Fitting a minibinder to an Hpt domain

How does a small protein hold on to a surface that mixes oily side chains with acids, bases and hydroxyl groups? Covering nonpolar atoms is generally favorable, but polar groups that lose their water need new partners. Here a 77-residue minibinder meets that problem on a mostly helical site of the Hpt domain protein from Planctomycetes bacterium K23_9. All structures and binding outcomes below are computed, and none is an experimental measurement.

Target sequence: MTVAASPKSESIIDIDQALTFTGGDPEMLLSVAELFSEEGPLQLQAIGQSIDDVDAAGIQRTAHQLKGSVVIFGADRTAKAALDVEMMARSGDLSEISNAWMALQSEMKKLFAELKELPDRLASSNEDQIK

Starting binder sequence: MNPPAKFLRNLYDKLFQKVVDNPDLSRTDIQNAILDLEFIIKLSKRELAKAKSEENKKDFKEIIKDLKDLKKELEAQ

The two are predicted to dock like this:
Amino acid sequence: MTVAASPKSESIIDIDQALTFTGGDPEMLLSVAELFSEEGPLQLQAIGQSIDDVDAAGIQRTAHQLKGSVVIFGADRTAKAALDVEMMARSGDLSEISNAWMALQSEMKKLFAELKELPDRLASSNEDQIK
Amino acid sequence: MNPPAKFLRNLYDKLFQKVVDNPDLSRTDIQNAILDLEFIIKLSKRELAKAKSEENKKDFKEIIKDLKDLKKELEAQ
């Protein structure tokens, strides 16, 4: 398989879903994105701290919070990664927590990068609609 | 009500209804609700700071008050 394996659809943020979630208001979506760019790293740090403390209740609580936040952006891959961490903590079986944690950090890095590009993506979408 | 205020009011209503409908919320669920309220309060304060009309400012102030009251109620549990 040589070329077709690089799909454009690997975007983390689903803009149409995110706009629907924020009432169709691009300025509200940007406001949420700006706040999450500040708060999201702190939420991620809280998960890491709970894992270091082997605090299953803390892991469950903080992963649940992060999952709820990223759903606003239609970030299904990131939400899935957070859910995996949450479910491991809820079950009490932390044997794969290091792998799930690494996957979540990887998806969050991609989400943060796309949040930085979101103003440009929304501006490009408006330009296309005007044309 | 302007669209940002309507969105924030909807978030408040969903959290309020969750609390009312579930008197047996776990400590974890209560803590998560408090964290959600803190995020929404911060978002609402940012919208208030951007509001230009007195009516929009009033809407955001009322939403912030309701959010803070619910947070205080949950913290008392």

At the start, the binder's first helix rests on target Phe21, Thr22 and Met28. Its second helix runs along the target from Met28 to Glu39 and also reaches Arg61, His64 and Gln65. Every replacement is in the binder, and each mutant is built on and compared with the template, the best design so far.

Should I prioritize P4G when choosing which binders to make? Yes, predicted binding rises. In the first helix, binder Pro4 lies against target Met28, whereas glycine only grazes Met28 and Asp25. Removing the ring may relieve crowding or let the backbone settle more comfortably. This mutant becomes the template.

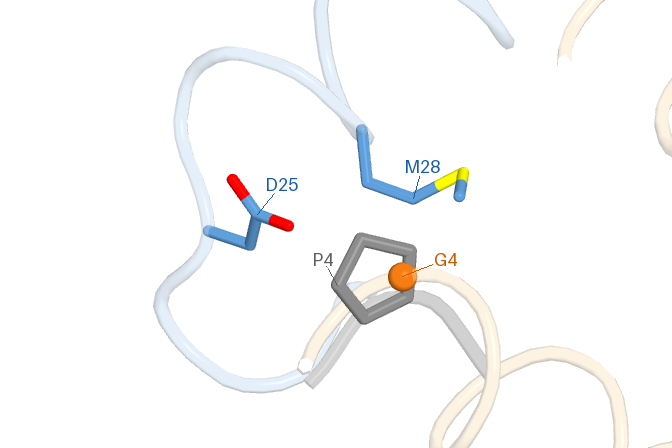
P4G beside target Asp25 and Met28, with the old side chain gray, the new one orange and the target's residues blue, as in every close-up. These views use one predicted model apiece and draw its polar contacts as dashes; the text counts only contacts that most of the models share.

Is the mutant with P3E, F39L and K42I affinity-enhancing, affinity-reducing or neutral? Strongly affinity-reducing, by prediction. In the second helix, binder Leu39 misses target Leu35, which phenylalanine reaches, and Ile42 cannot keep lysine's salt bridge to target Glu39. Binder Arg46 also loses its bridge to target Glu34, while position 3 stays marginal. Lost packing and lost charge pairing may both contribute.

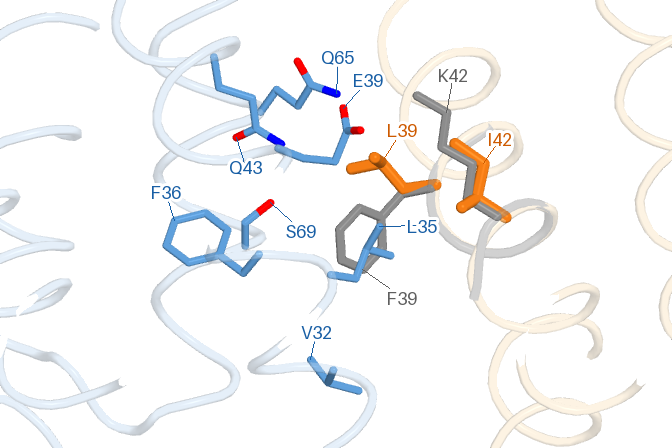
F39L and K42I with target residues including Val32, Leu35, Phe36 and Glu39.

Would I regret ordering L35A, R46F and E47K together? Probably, since modelled binding gets worse. Binder Ala35 scarcely reaches target Gln65, and Phe46 trades salt bridges with target Glu34 and Glu38 for packing on Ser31 and Glu34. Binder Lys47 preserves the hydrogen bond to target Ser31, but binder Lys50 loses its own. A ring seems a poor partner for the acidic patch, although its effect is not isolated.

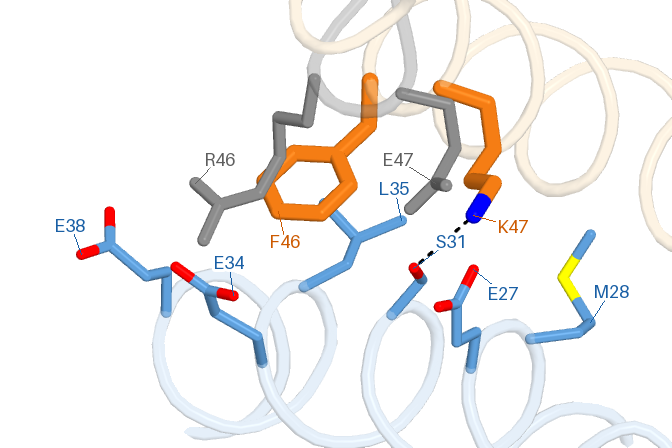
R46F and E47K with target residues including Met28, Ser31, Glu34 and Glu38.

Would L8V with L43F tighten or loosen the grip on the target? Loosen it, the model predicts. Shortening binder Leu8 to valine removes its contact with target Met28, and binder Glu47 stops packing there too. Binder Phe43 meets the same target residues as leucine does: Met28, Ser31, Val32 and Leu35. Poorer coverage of the methionine may outweigh a new contact between binder Phe7 and target Val32.

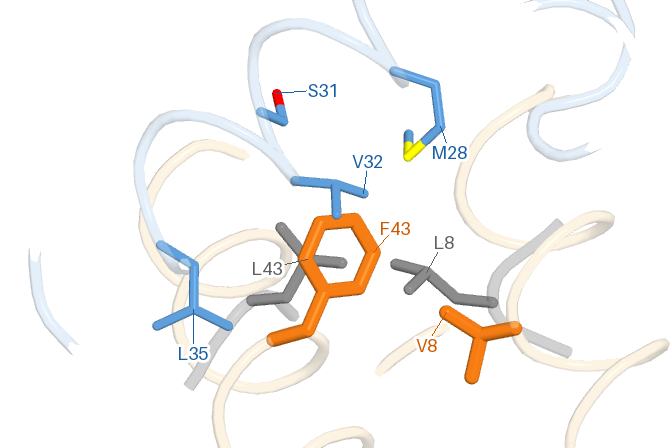
L43F and L8V with target Met28, Ser31, Val32 and Leu35.

Is binding gained or reduced with P3K, T28M and F39W? Gained, as computed. Binder Lys3 now lies against target Asp25, and binder Met28 reaches target Gln60 and Arg90, where threonine makes no lasting contact. Binder Trp39 keeps phenylalanine's contact with target Leu35 and exchanges Glu39 for Val32 and Ile72, nonpolar neighbors that should suit a broad ring. Binder Asp36 also gains a hydrogen bond to target His64. The credit cannot be divided, and all three replacements enter the template.

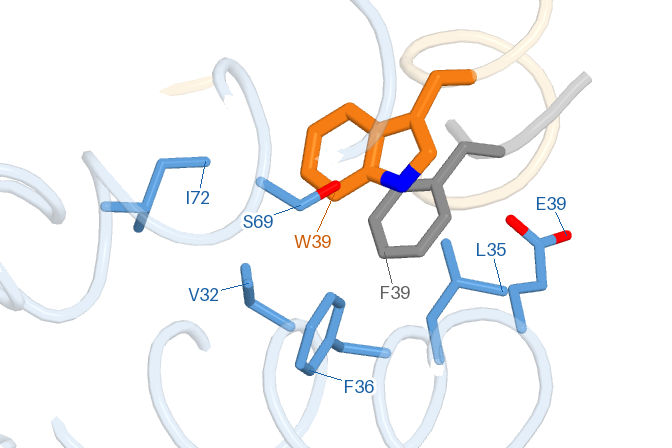
F39W with target Val32, Leu35, Phe36, Glu39, Ser69 and Ile72.

Should I prioritize L35D with E47I? No, predicted binding falls sharply. Binder Asp35 keeps leucine's neighbors and adds a salt bridge to target Arg61 and a hydrogen bond to target Gln65. However, binder Ile47 cannot hydrogen-bond to target Ser31, and the template's backbone hydrogen bond from Gly4 to target Asp25 disappears. Attractive new polar contacts do not guarantee a better interface overall.

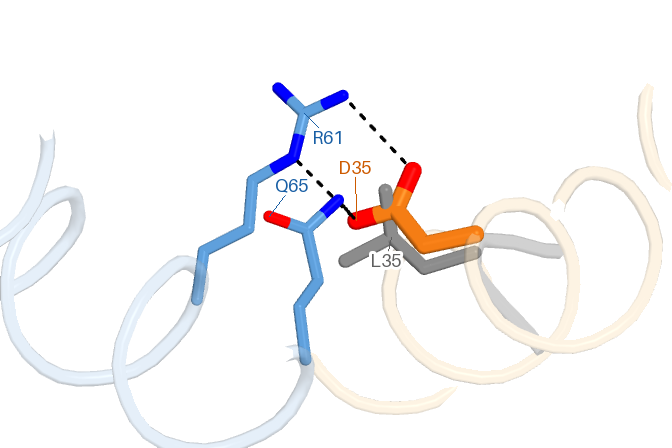
L35D with target Arg61 and Gln65.

How would you classify Q31E: affinity-enhancing, affinity-reducing or neutral? About neutral, in the model. Binder Gln31 has no stable partner in the template, and glutamate only brushes target Arg61. The opposite charges probably meet too loosely to matter, and the template keeps glutamine.

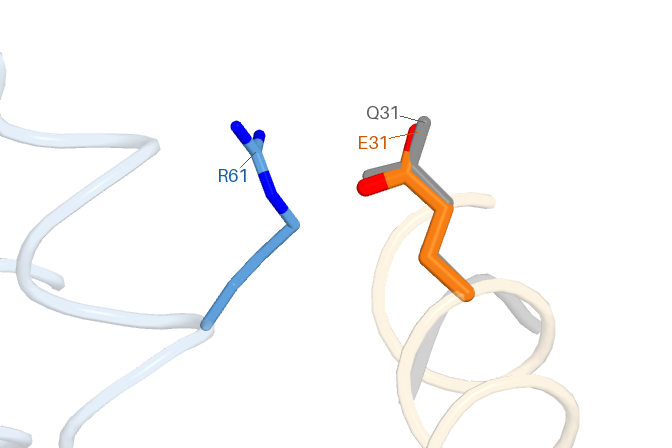
Q31E with target Arg61.

Is the combination of F7L, L8M and R46I something I'd regret ordering? Probably, because computed binding gets much worse. Binder Leu7 loses phenylalanine's contact with target Phe21, while Met8 still covers target Met28. Binder Ile46 stays on target Leu35 but gives up arginine's salt bridges to Glu34 and Glu38. Either the missing ring or the missing charge could be costly.

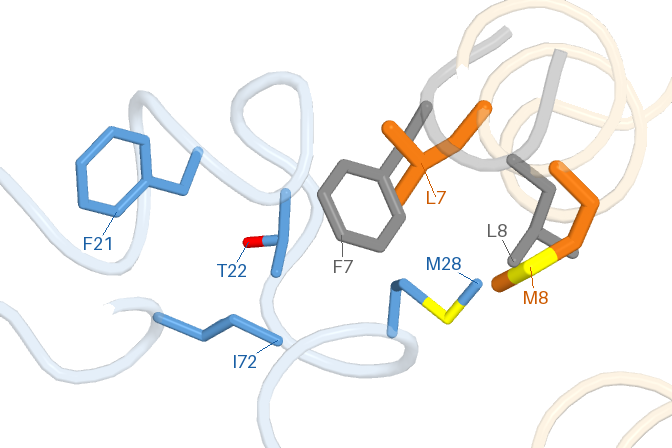
F7L and L8M with target Phe21, Thr22, Met28 and Ile72.

Would F7L, W39I and E47W together tighten or loosen the grip? They are predicted to loosen it greatly. Binder Ile39 merely skims the surface, giving up tryptophan's packing on target Val32, Leu35 and Ile72, and binder positions 7 and 8 both lose target Met28. Binder Trp47 retains the contact with that methionine and the hydrogen bond to target Ser31, so lost nonpolar packing is the likelier explanation.

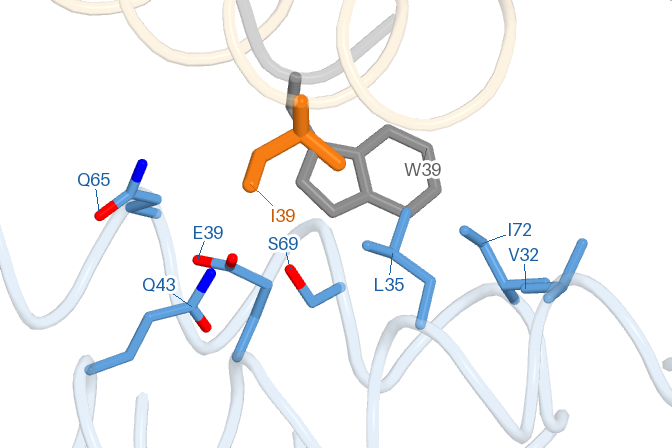
W39I with target residues including Val32, Leu35, Ser69 and Ile72.

Is binding gained or reduced with L8Q, M28Y and K42W? Greatly reduced, by prediction. In the template, binder Leu8 touches target Met28, binder Met28 rests on target Gln60 and Arg90, and binder Lys42 pairs with target Glu39. The mutant cannot be placed reliably on the target, so there are no new contacts to explain the result.

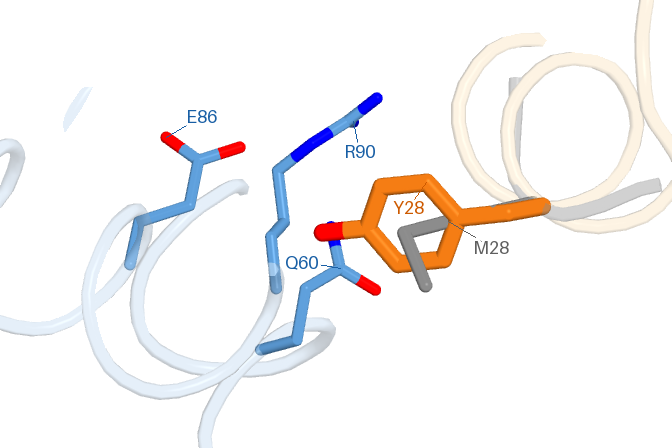
M28Y laid onto the template's pose, with target Gln60, Glu86 and Arg90.

Does the mutant with F7L, D29V and L43W deserve priority? No, expected binding falls steeply. Binder Leu7 lets go of target Phe21, and Val29 forfeits aspartate's salt bridge to target Arg90. Binder Trp43 keeps leucine's nonpolar partners and hydrogen-bonds to target Ser31, but hydrogen bonds to target Asp25 and His64 vanish elsewhere. The damage may be spread across the interface.

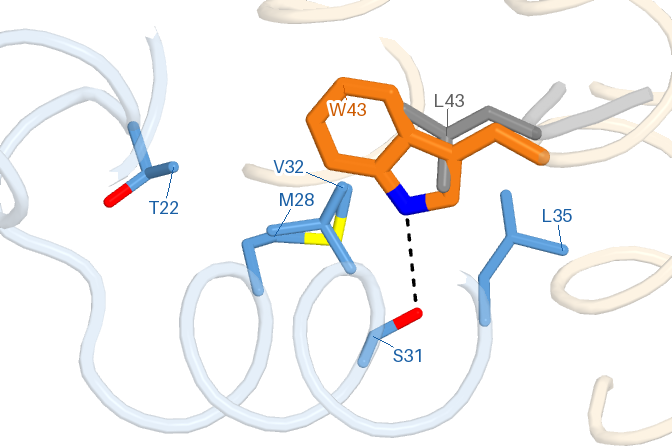
L43W with target Thr22, Met28, Ser31, Val32 and Leu35.

Is E47I alone affinity-enhancing, affinity-reducing or neutral? It is computed to be strongly affinity-reducing. Binder Ile47 still contacts target Met28 but lacks glutamate's hydrogen bond to target Ser31. In the first helix, binder Lys3 and Gly4 lose target Asp25, and Leu8 loses target Met28. The polar group at position 47 may therefore help seat both helices. This replacement could also account for the earlier result with L35D, whose own effect remains unknown.

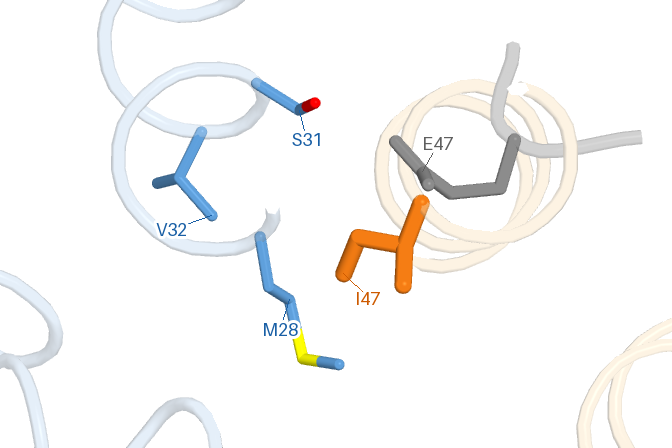
E47I with target Met28, Ser31 and Val32.

Would I regret ordering F7M with E47I? Probably, as predicted binding gets worse. The binder shifts on the target, with Met7 keeping target Phe21 but leaving Thr22 and Met28, and binder Ile47 again lacks the bond to target Ser31. The decline is milder than with E47I alone. The shift may compensate in part, but the contacts do not show how.

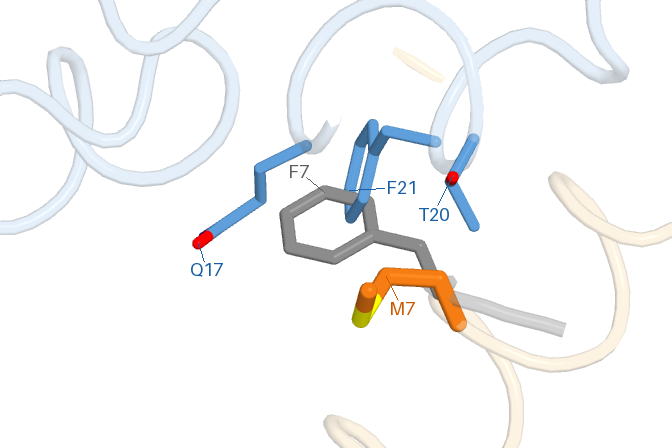
F7M with the old binder laid onto the new pose, beside target Gln17, Thr20 and Phe21.

Would F7Y tighten or loosen the grip? Loosen it, according to the model. Binder Tyr7 holds target Thr22 and Met28 but loses Phe21, and the hydrogen bonds from binder Gly4 and Asp36 to the target disappear. Tyrosine adds only a hydroxyl, which suggests that this spot has little room for extra bulk or polarity.

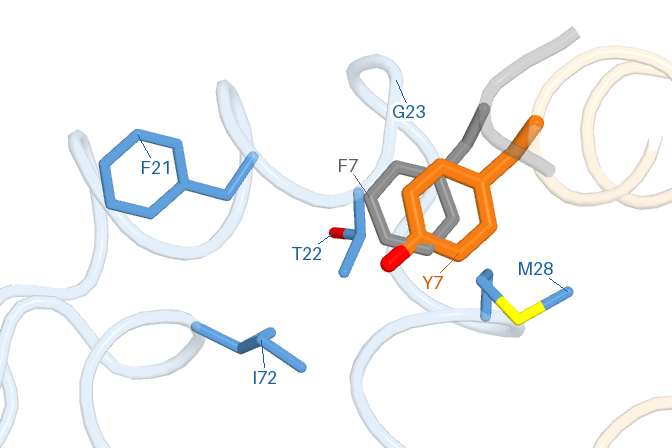
F7Y with target Phe21, Thr22, Gly23, Met28 and Ile72.

Is binding gained or reduced with F7K? Predicted binding is greatly reduced. Binder Phe7 nestles among target Phe21, Thr22 and Met28, whereas the lysine mutant yields no trustworthy arrangement of the complex. Its contacts are unknown, but a charged amine would plausibly be expensive to bury in these largely nonpolar surroundings.

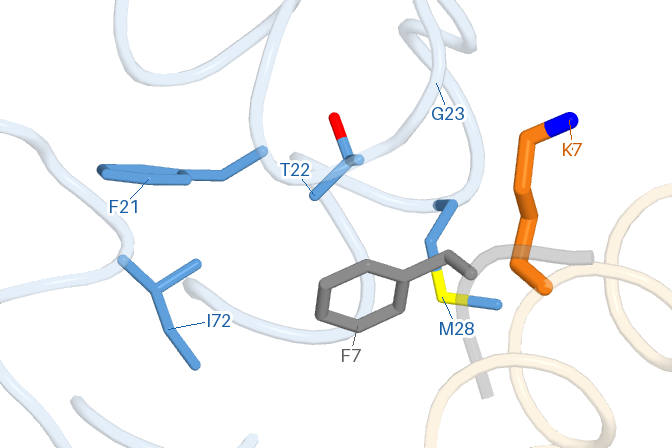
F7K with target Phe21, Thr22, Gly23, Met28 and Ile72.

Should I put G4D high on the list of binders to make? No, modelled binding falls a long way. Binder Asp4 presses on target Met28, loses glycine's backbone hydrogen bond to target Asp25, and brings negative charge close to target Asp25 and Glu27. Binder Trp39 also moves off target Val32 and Ile72. Both repulsion and crowding are plausible causes.

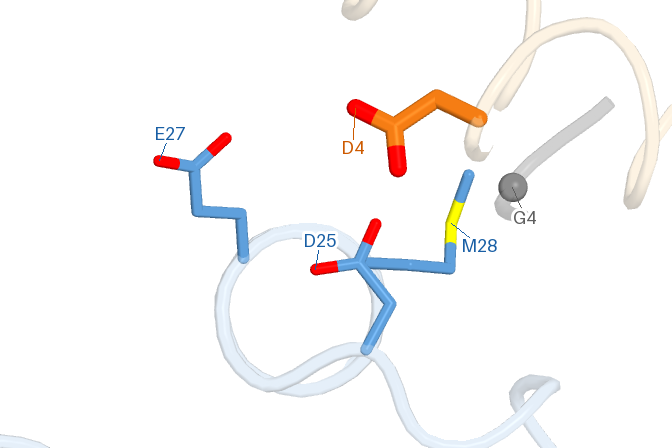
G4D with target Asp25, Glu27 and Met28.

Does G4N count as affinity-enhancing, affinity-reducing or neutral? Strongly affinity-reducing, in the prediction. Binder Asn4 is uncharged, yet it too leans on target Met28 and loses the backbone bond to target Asp25. Repulsion is therefore unlikely to be the whole story. Proline, aspartate and asparagine all trail glycine, which points to a shortage of space.

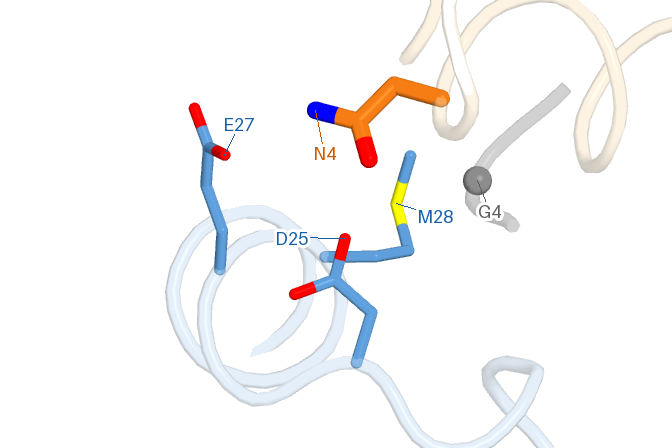
G4N with target Asp25, Glu27 and Met28.

Is S26P with S44T something I'd regret ordering? No, it improves predicted binding. Binder position 26 lies in a loop and position 44 in the second helix, and neither touches the target consistently before or after, so contacts do not explain the gain. Proline might stiffen the loop, but that is conjecture, and neither replacement is tested alone. Both join the template.

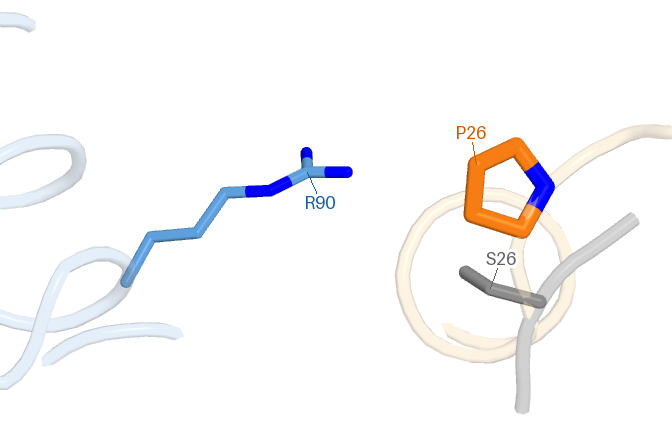
S26P with target Arg90.

This mutant is the best design overall. It carries P3K, P4G, S26P, T28M, F39W and S44T, has a confidently modelled interface, and is predicted to bind far better than the starting design.

Final binder sequence: MNKGAKFLRNLYDKLFQKVVDNPDLPRMDIQNAILDLEWIIKLTKRELAKAKSEENKKDFKEIIKDLKDLKKELEAQ

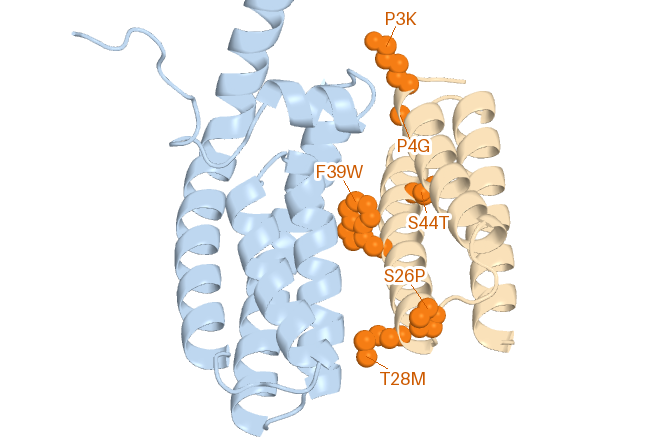
The whole final complex, with the target pale blue, the binder pale orange and the side chains that differ from the start as orange spheres.

For this target, the predictions favor a nonpolar center with well-matched polar partners around it. In the center, binder Phe7 covers target Phe21, Thr22 and Met28, binder Leu8 and Leu43 share that methionine, and binder Trp39 spans target Val32, Leu35 and Ile72. Single replacements support phenylalanine over tyrosine or lysine at position 7. The case for leucines at 8 and 43 and a large aromatic at 39 rests on combined changes.

Around that center, the clearest predicted preferences are glycine at binder position 4, whose backbone bonds to target Asp25, and a side chain at 47, such as glutamate, that can hydrogen-bond to target Ser31. Less directly, the predictions favor binder Lys42, Arg46 and Lys50 opposite target Glu39, Glu38 and Glu34, and binder Asp29 and Asp36 opposite target Arg90 and His64. Binder Lys3 and Met28 add contacts at the edges, and Pro26 and Thr44 are worth keeping as a pair. The changes to avoid are adding a side chain at position 4, putting a polar group at 7, shrinking 39, and placing purely nonpolar residues where 42, 46 and 47 meet polar partners.